Q: The target is a TetR family transcriptional regulator from Microbacteriaceae, with the sequence: MIEAPRSAASAAPGLRERRRRDTRRELATAALELFERKGLRHTTTEEIAEAAGISTRTFFRYAETKEHALFADDDGFDILVERVRDALDENIDVITAIERAHLKLIDDFDRESADRQSHALRVRRLVIAEPSLLAIALAADAERALVLLEIVTNADAAIGELQARTVLTAMGTAVRLSFDEWVIRVERGERVSVRSLHQQVLERLTAYFGR

The starting minibinder is: SDDDKISFPALKLVLALFFKADGLSNDEIINAPDNPRAAEVAAQLRRRFGDQFDDAFPSLVEVLRRNQ

Co-folded model of the target and the binder:
């Protein structure tokens, strides 16, 4: 029995977006579970789509390949950019805006449920082990760096391009190192926040200048 | 709110990176008033970060002096 049209129509933009988010999450979960059980090579797009409860046609609206399905629910960078642009509209310094947006990403992750954090750890484990997944992750990192560089250079012409790239690379590396260290610590059975590791990484990077 | 301020650990790193991107040595940074290039970078950073620069720069100098 199809639900009444009034209910669907009255919530169309919000319901459609929530349904897409739920589908992206289900797709990423299905890909993760199948890759862990059968291996990346022996998993098909049809199997992922079936496990996610969607058709193969619907699958390709969310993911270009089976490998991309693993990342289907990753909207962290889009949210970060939105926060940076909002901060710039409030005349906040662009370097400050980017650093605060990174901290918000970290704090949001630390507040996630144990299940969501476990999912992220399992995804990272596969990425490290599989060259095709690592390639997708590295390509995304490169595209993200170009987006942030464009934002910085458009917002503040006084920052030289090499200075901007150096600062952005260090900031991005500090974030990546903090998540990578978090994975290592949790797999050893430690309980630790990404935020605390991020602070330690920043302090260590600065300390190297005092050699 | 603190949402419009860069964190203290990040600011120290950012300051170090701006100075080092111009090829300044630790001695030149520590003695910024006596080096025109270092003084210019410091002035730029003070304009950008205001009072946060004044709080963080002495802490960075202390790090740079650790092995002097």
């Amino acid at each position: 029995m199809i639900e009444a049209p009034r209910s669907a129509a009255s919530a169309a933009p919000g319901l459609r977006e929530r349904r897409r988010r739920d589908t992206r999450r289900e797709l990423a979960t299905a890909a993760l579970e199948l890759f862990e059980r059968k291996g990346l090579r022996h998993t098909t797009t049809e199997e992922i789509a079936e496990a996610a409860g969607i058709s193969t046609r619907t699958f390709f609206r969310y993911a270009e390949t089976k490998e991309h399905a693993l990342f289907a629910d990753d909207d962290g960078f889009d949210i970060l950019v939105e926060r940076v642009r909002d901060a710039l509209d409030e005349n906040i310094d662009v370097i400050t805006a980017i650093e605060r947006a990174h901290l918000k990403l970290i704090d949001d992750f630390d507040r996630e449920s144990a299940d969501r954090q476990s999912h992220a750890l399992r995804v990272r484990r596969l990425v490290i082990a599989e060259p095709s997944l690592l390639a997708i992750a590295l390509a995304a990192d490169a595209e993200r760096a170009l987006v942030l560089l464009e934002i910085v250079t458009n917002a503040d012409a006084a920052i030289g391009e090499l200075q901007a790239r150096t600062v952005l690379t260090a900031m991005g590396t500090a974030v990546r190192l903090s998540f990578d260290e978090w994975v290592i610590r949790v797999e050893r059975g430690e309980r630790v926040s990404v935020r605390s590791l991020h602070q330690q990484v920043l302090e260590r990077l600065t300390a190297y200048f005092g050699r | 709110s603190d949402d419009d301020k860069i964190s203290f650990p990040a600011l120290k790193l950012v300051l170090a990176l701006f100075f080092k991107a111009d090829g300044l040595s630790n001695d030149e940074i520590i003695n910024a008033p006596d080096n025109p290039r270092a003084a210019e970078v410091a002035a730029q950073l003070r304009r950008r970060f205001g009072d946060q620069f004044d709080d963080a720069f002495p802490s960075l100098v202390e790090v740079l002096r650790r092995n002097q």

A: All structures and binding outcomes here are computed predictions, not measurements.

Q: Is binding predicted to be tighter or looser after K5→E/L60→K in the binder?

A: Much looser. The binder's loop residue K5 only grazes the target's T96 and R100, and L60 in helix 4 grazes T206. The mutant cannot be placed reliably on the target. Such light contacts don't explain this, though a lysine at 60 might disturb the binder's own packing.

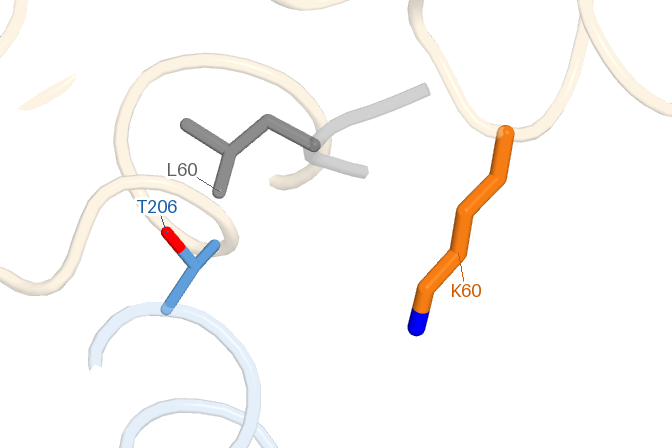
L60→K is overlaid on the earlier pose near T206, with the old side chain gray, the new one orange and the target blue. These views use one predicted model apiece and draw its polar contacts as dashes; the discussion ignores those that don't recur across predictions.

Q: Does I6→M/A10→L strengthen predicted binding?

A: No, it gets much weaker. The binder's loop residue I6 rests against the target's T96 and E99, and A10 in helix 1 against E99. After the mutations, no dependable pose emerges. Leucine may be too bulky for alanine's space, but this design cannot separate the two changes.

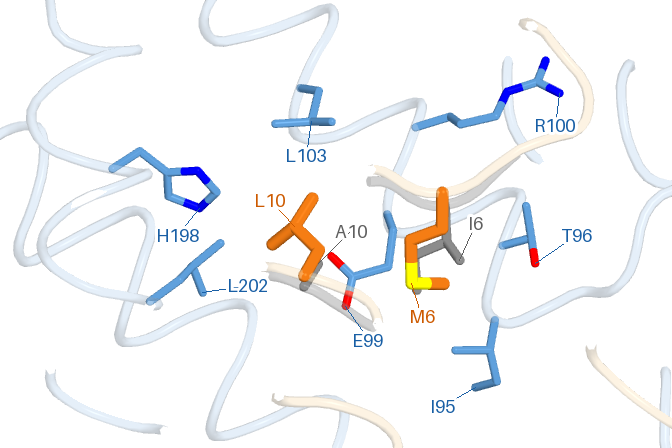
I6→M/A10→L is shown with target residues including I95, T96, E99 and L202.

Q: How does predicted affinity change with A16→L?

A: It rises, making this the best design so far. In helix 1, A16 touches only the target's F209, while leucine also reaches T206 and G210, plausibly burying more nonpolar surface. Nearby, the binder's N26 shifts its hydrogen bond from the backbone of F209 to that of G210, and its D22 gains one to the target's Q163, while K20 and V63 lose their packing.

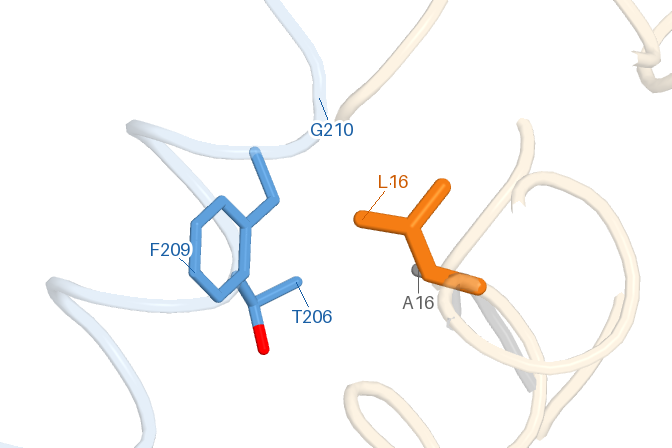
A16→L is shown beside the target's T206, F209 and G210.

Q: Tighter or looser in the prediction after K5→R/D22→E?

A: Tighter, and both mutations are carried forward. K5 has a backbone hydrogen bond to the target's R100, whereas arginine merely brushes T96, E99 and R100. In helix 1, D22 bonds to the target's Q163, whereas glutamate has no lasting partner. The contacts don't account for the gain.

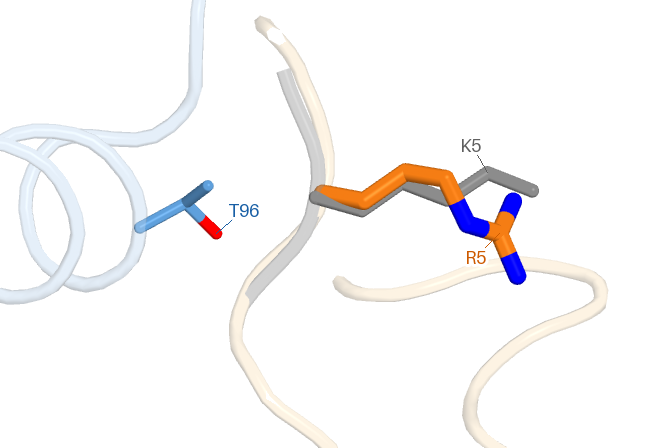
K5→R is shown near the target's T96.

Q: Is R48→E/N67→G expected to strengthen binding?

A: No, it weakens it. R48 in helix 3 forms salt bridges with the target's D93 and D156, and glutamate puts a negative charge beside those acids. N67 in helix 4 hydrogen-bonds to the target's backbone at A207 and G210, while glycine only grazes R211. Either loss could be responsible.

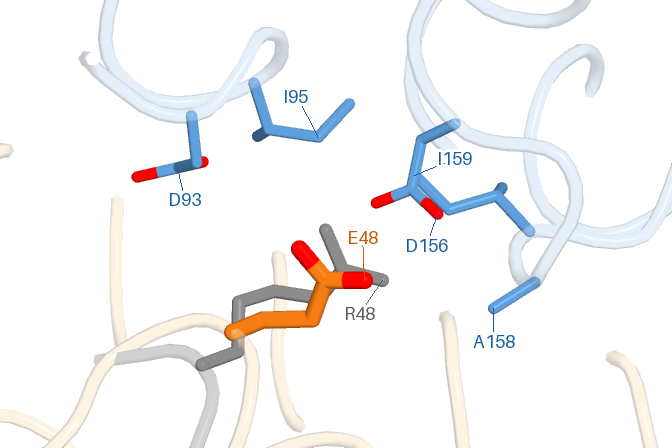
R48→E is shown with target residues including D93, D156 and I159.

Q: What happens to predicted affinity with A10→V/V14→D?

A: It falls sharply, and the binder's placement becomes uncertain. A10 lies against the target's E99, and V14, a turn further along helix 1, against I95. Valine may crowd the first site, and aspartate would bring a charge to a greasy contact.

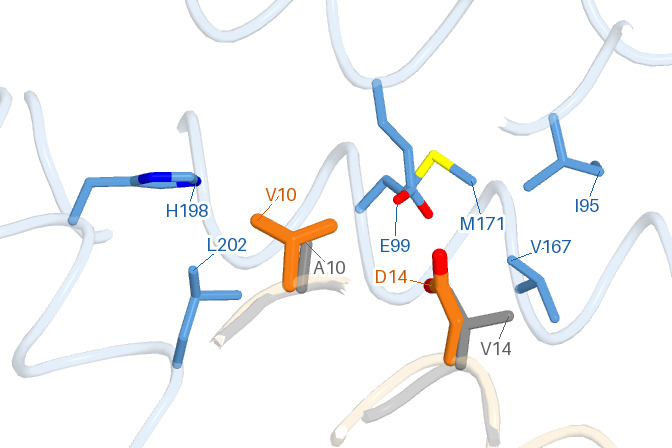
A10→V/V14→D is shown with target residues including I95, E99, V167 and M171.

Q: Is the modelled binding tighter or looser after P9→H/R48→Y?

A: Far looser. P9 in helix 1 sits against the target's Q199 and L202. Histidine keeps those contacts and adds hydrogen bonds to Q199 and E203. Tyrosine at 48 touches the target's D93 and I95 and hydrogen-bonds to D156, but cannot form arginine's salt bridges. The new bonds may not make up for losing that charge pairing, or proline's rigidity.

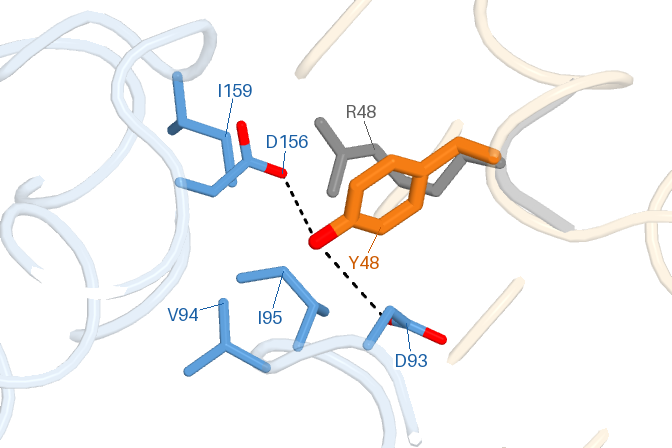
R48→Y is shown with target residues including D93, I95 and D156.

Q: Does S59→A strengthen the computed binding?

A: No, it stays about the same, so S59 remains. Neither serine nor alanine at this helix 4 position keeps in contact with the target.

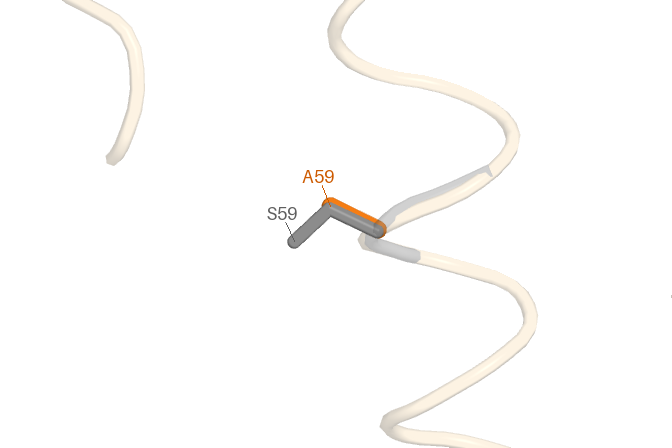
S59→A is shown with no target residue near enough to draw.

Q: Describe the change in predicted affinity from F8→L/A21→L.

A: It holds steady, and neither mutation is kept. Both lie in helix 1, where position 8 has no stable target contact with either side chain. A21 just brushes the target's Q163, while leucine settles against L162, Q163 and T166. That extra packing brings no net gain in this pairing.

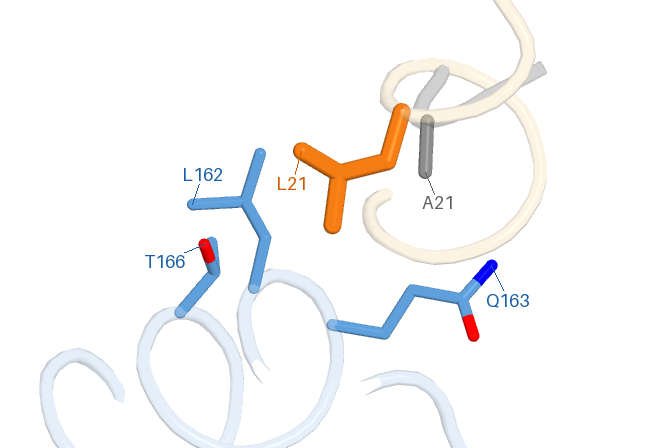
A21→L is shown beside the target's L162, Q163 and T166.

Q: Tighter or looser predicted binding after P9→N/L13→N?

A: Much looser, with no trustworthy pose. P9 meets the target's Q199 and L202, and L13 in helix 1 nestles against L205 and F209. Polar asparagines probably suit this largely hydrophobic surface poorly.

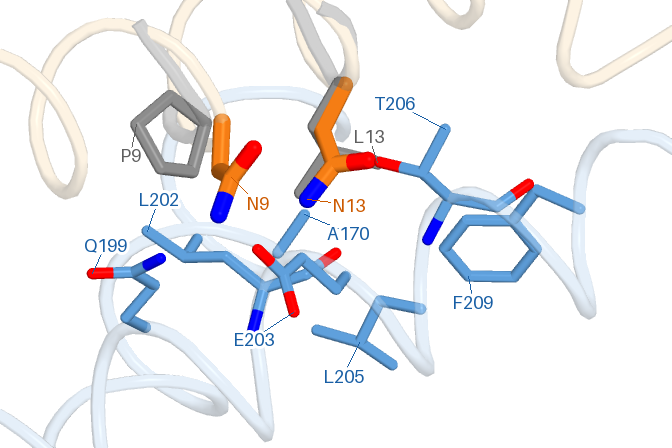
P9→N/L13→N is overlaid on the earlier pose, with target residues including Q199, L202, L205 and F209.

Q: Does N26→S make the predicted binding stronger?

A: No, it gets weaker. Serine in helix 2 keeps asparagine's hydrogen bond to the backbone of the target's G210, but the binder's N67 loses its own bond to that residue. The shorter side chain may subtly shift how the binder holds the end of the target chain.

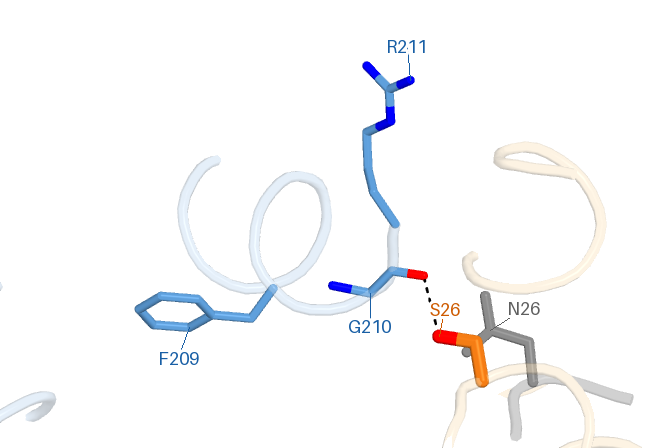
N26→S is shown beside the target's F209, G210 and R211.

Q: How does predicted affinity respond to F18→L?

A: It barely moves, so F18 stays. This helix 1 phenylalanine lies against the target's I95 and Q163, and leucine against Q163 and V167. The binder's V14, L17 and A21 gain contacts while R48 loses the target's I159, apparently an even trade.

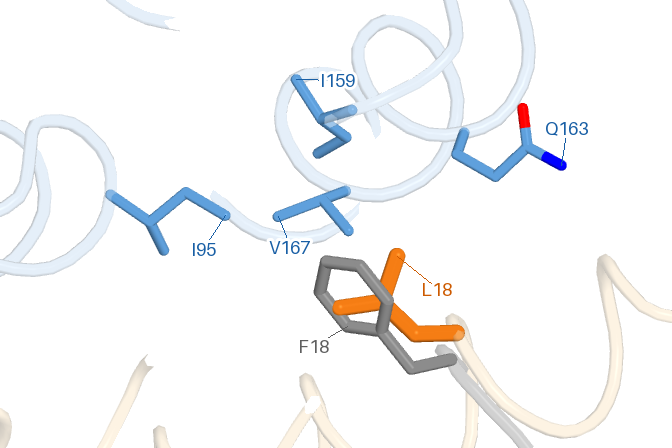
F18→L is shown with the target's I95, I159, Q163 and V167.

Q: Is binding expected to be tighter or looser after D4→Y/L60→Q?

A: Far looser, and the pose is unreliable. The binder's loop residue D4 leans on the target's I92, while L60 hardly reaches T206. Both polar replacements for L60 accompany a large drop, hinting at a structural role, but each comes with a second mutation.

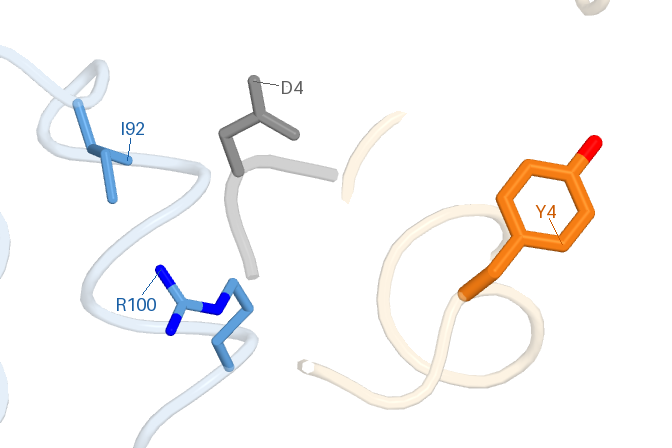
D4→Y is overlaid on the earlier pose near the target's I92 and R100.

Q: Does K12→R/F18→L strengthen binding in the prediction?

A: No, binding gets weaker. K12 in helix 1 grazes the target's T206, and arginine grazes E203 as well. Leucine at 18 now touches only V167, and the binder's S7 loses a hydrogen bond to the target's E99. Since F18→L alone is about neutral, K12→R or the combination is the likely cause.

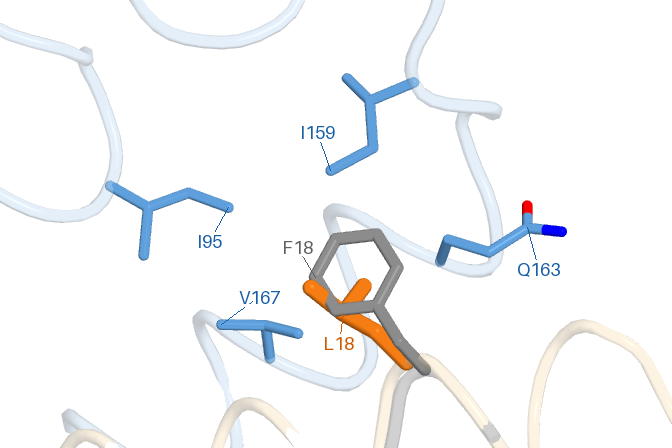
F18→L is shown among the target's I95, I159, Q163 and V167.

Q: What does D4→E/L13→F do to predicted affinity?

A: It falls steeply. Glutamate keeps aspartate's contact with the target's I92. Phenylalanine keeps leucine's contacts with L205 and F209 and adds A170, L202 and T206, yet the binder's S7 loses a hydrogen bond to E99. The larger ring may push helix 1 out of position, although D4→E could contribute.

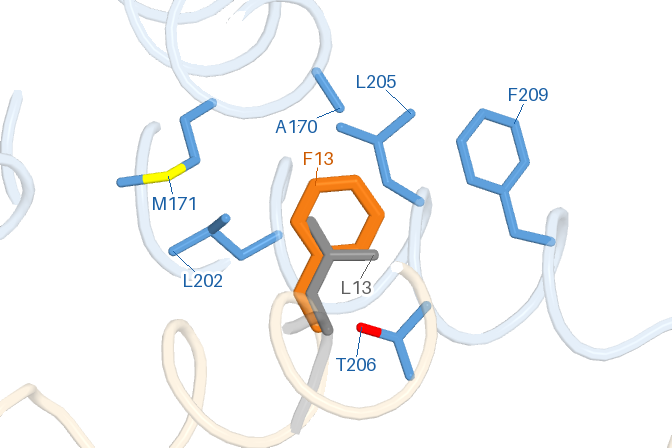
L13→F is shown with target residues including A170, L202, L205 and F209.

Q: Tighter or looser modelled binding after I6→M/A21→I?

A: Tighter, and both mutations are kept. Methionine retains isoleucine's contacts with the target's T96 and E99 and extends to I95. At 21, isoleucine packs against L162 and Q163, where alanine only skims Q163. Either could help by covering more nonpolar surface. Methionine's fit here also suggests that A10→L caused the earlier drop with I6→M.

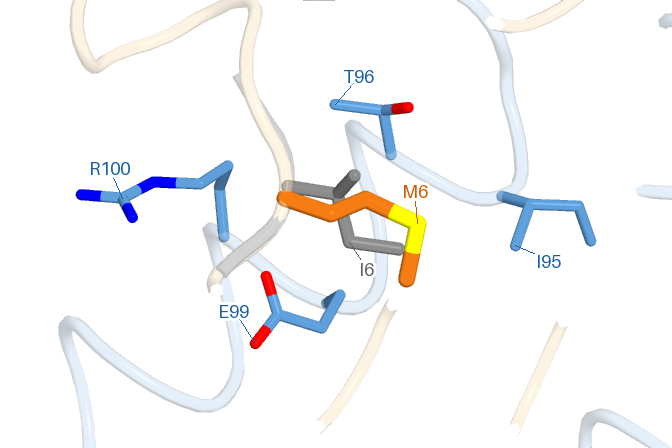
I6→M is shown with the target's I95, T96, E99 and R100.

Q: Which design is best overall?

A: This last one, which carries K5→R/I6→M/A16→L/A21→I/D22→E. It has a confidently modelled interface and is predicted to bind far better than the start.

Its sequence is: SDDDRMSFPALKLVLLLFFKIEGLSNDEIINAPDNPRAAEVAAQLRRRFGDQFDDAFPSLVEVLRRNQ

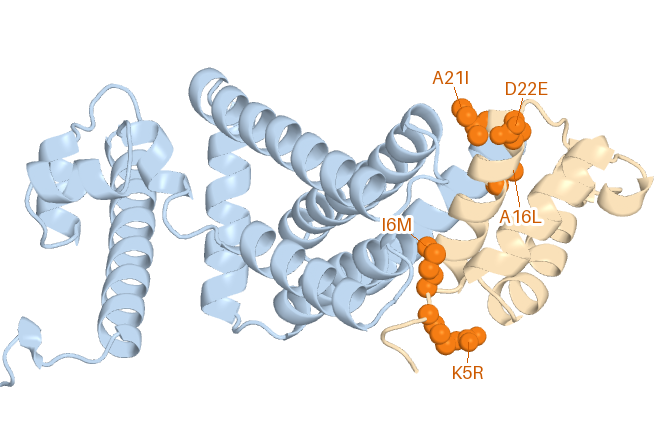
The whole final complex shows the target in pale blue and the binder in pale orange, with side chains that differ from the start as orange spheres.

Q: What does this target want from a binder?

A: The predictions favor a mostly hydrophobic helix 1, with binder P9 on target Q199 and L202, L13 on L205, V14 on I95, and L17 and F18 around V167. Leucine also serves at 18. The clearest gain comes from leucine at binder position 16, against the target's T206, F209 and G210. Methionine at 6 and isoleucine at 21 help as a pair, as do arginine at 5 and glutamate at 22.

Around that core, the predictions favor polar anchors: binder S7 bonded to target E99, a positive R48 between D93 and D156, and asparagines at 26 and 67 holding the target's backbone around G210.

They disfavor shortening binder N26 to serine. On the less certain evidence of paired mutations, they also disfavor enlarging A10, replacing P9, putting polar residues at 13, 14 or 60, placing an aromatic ring at 13, and removing the positive charge at 48.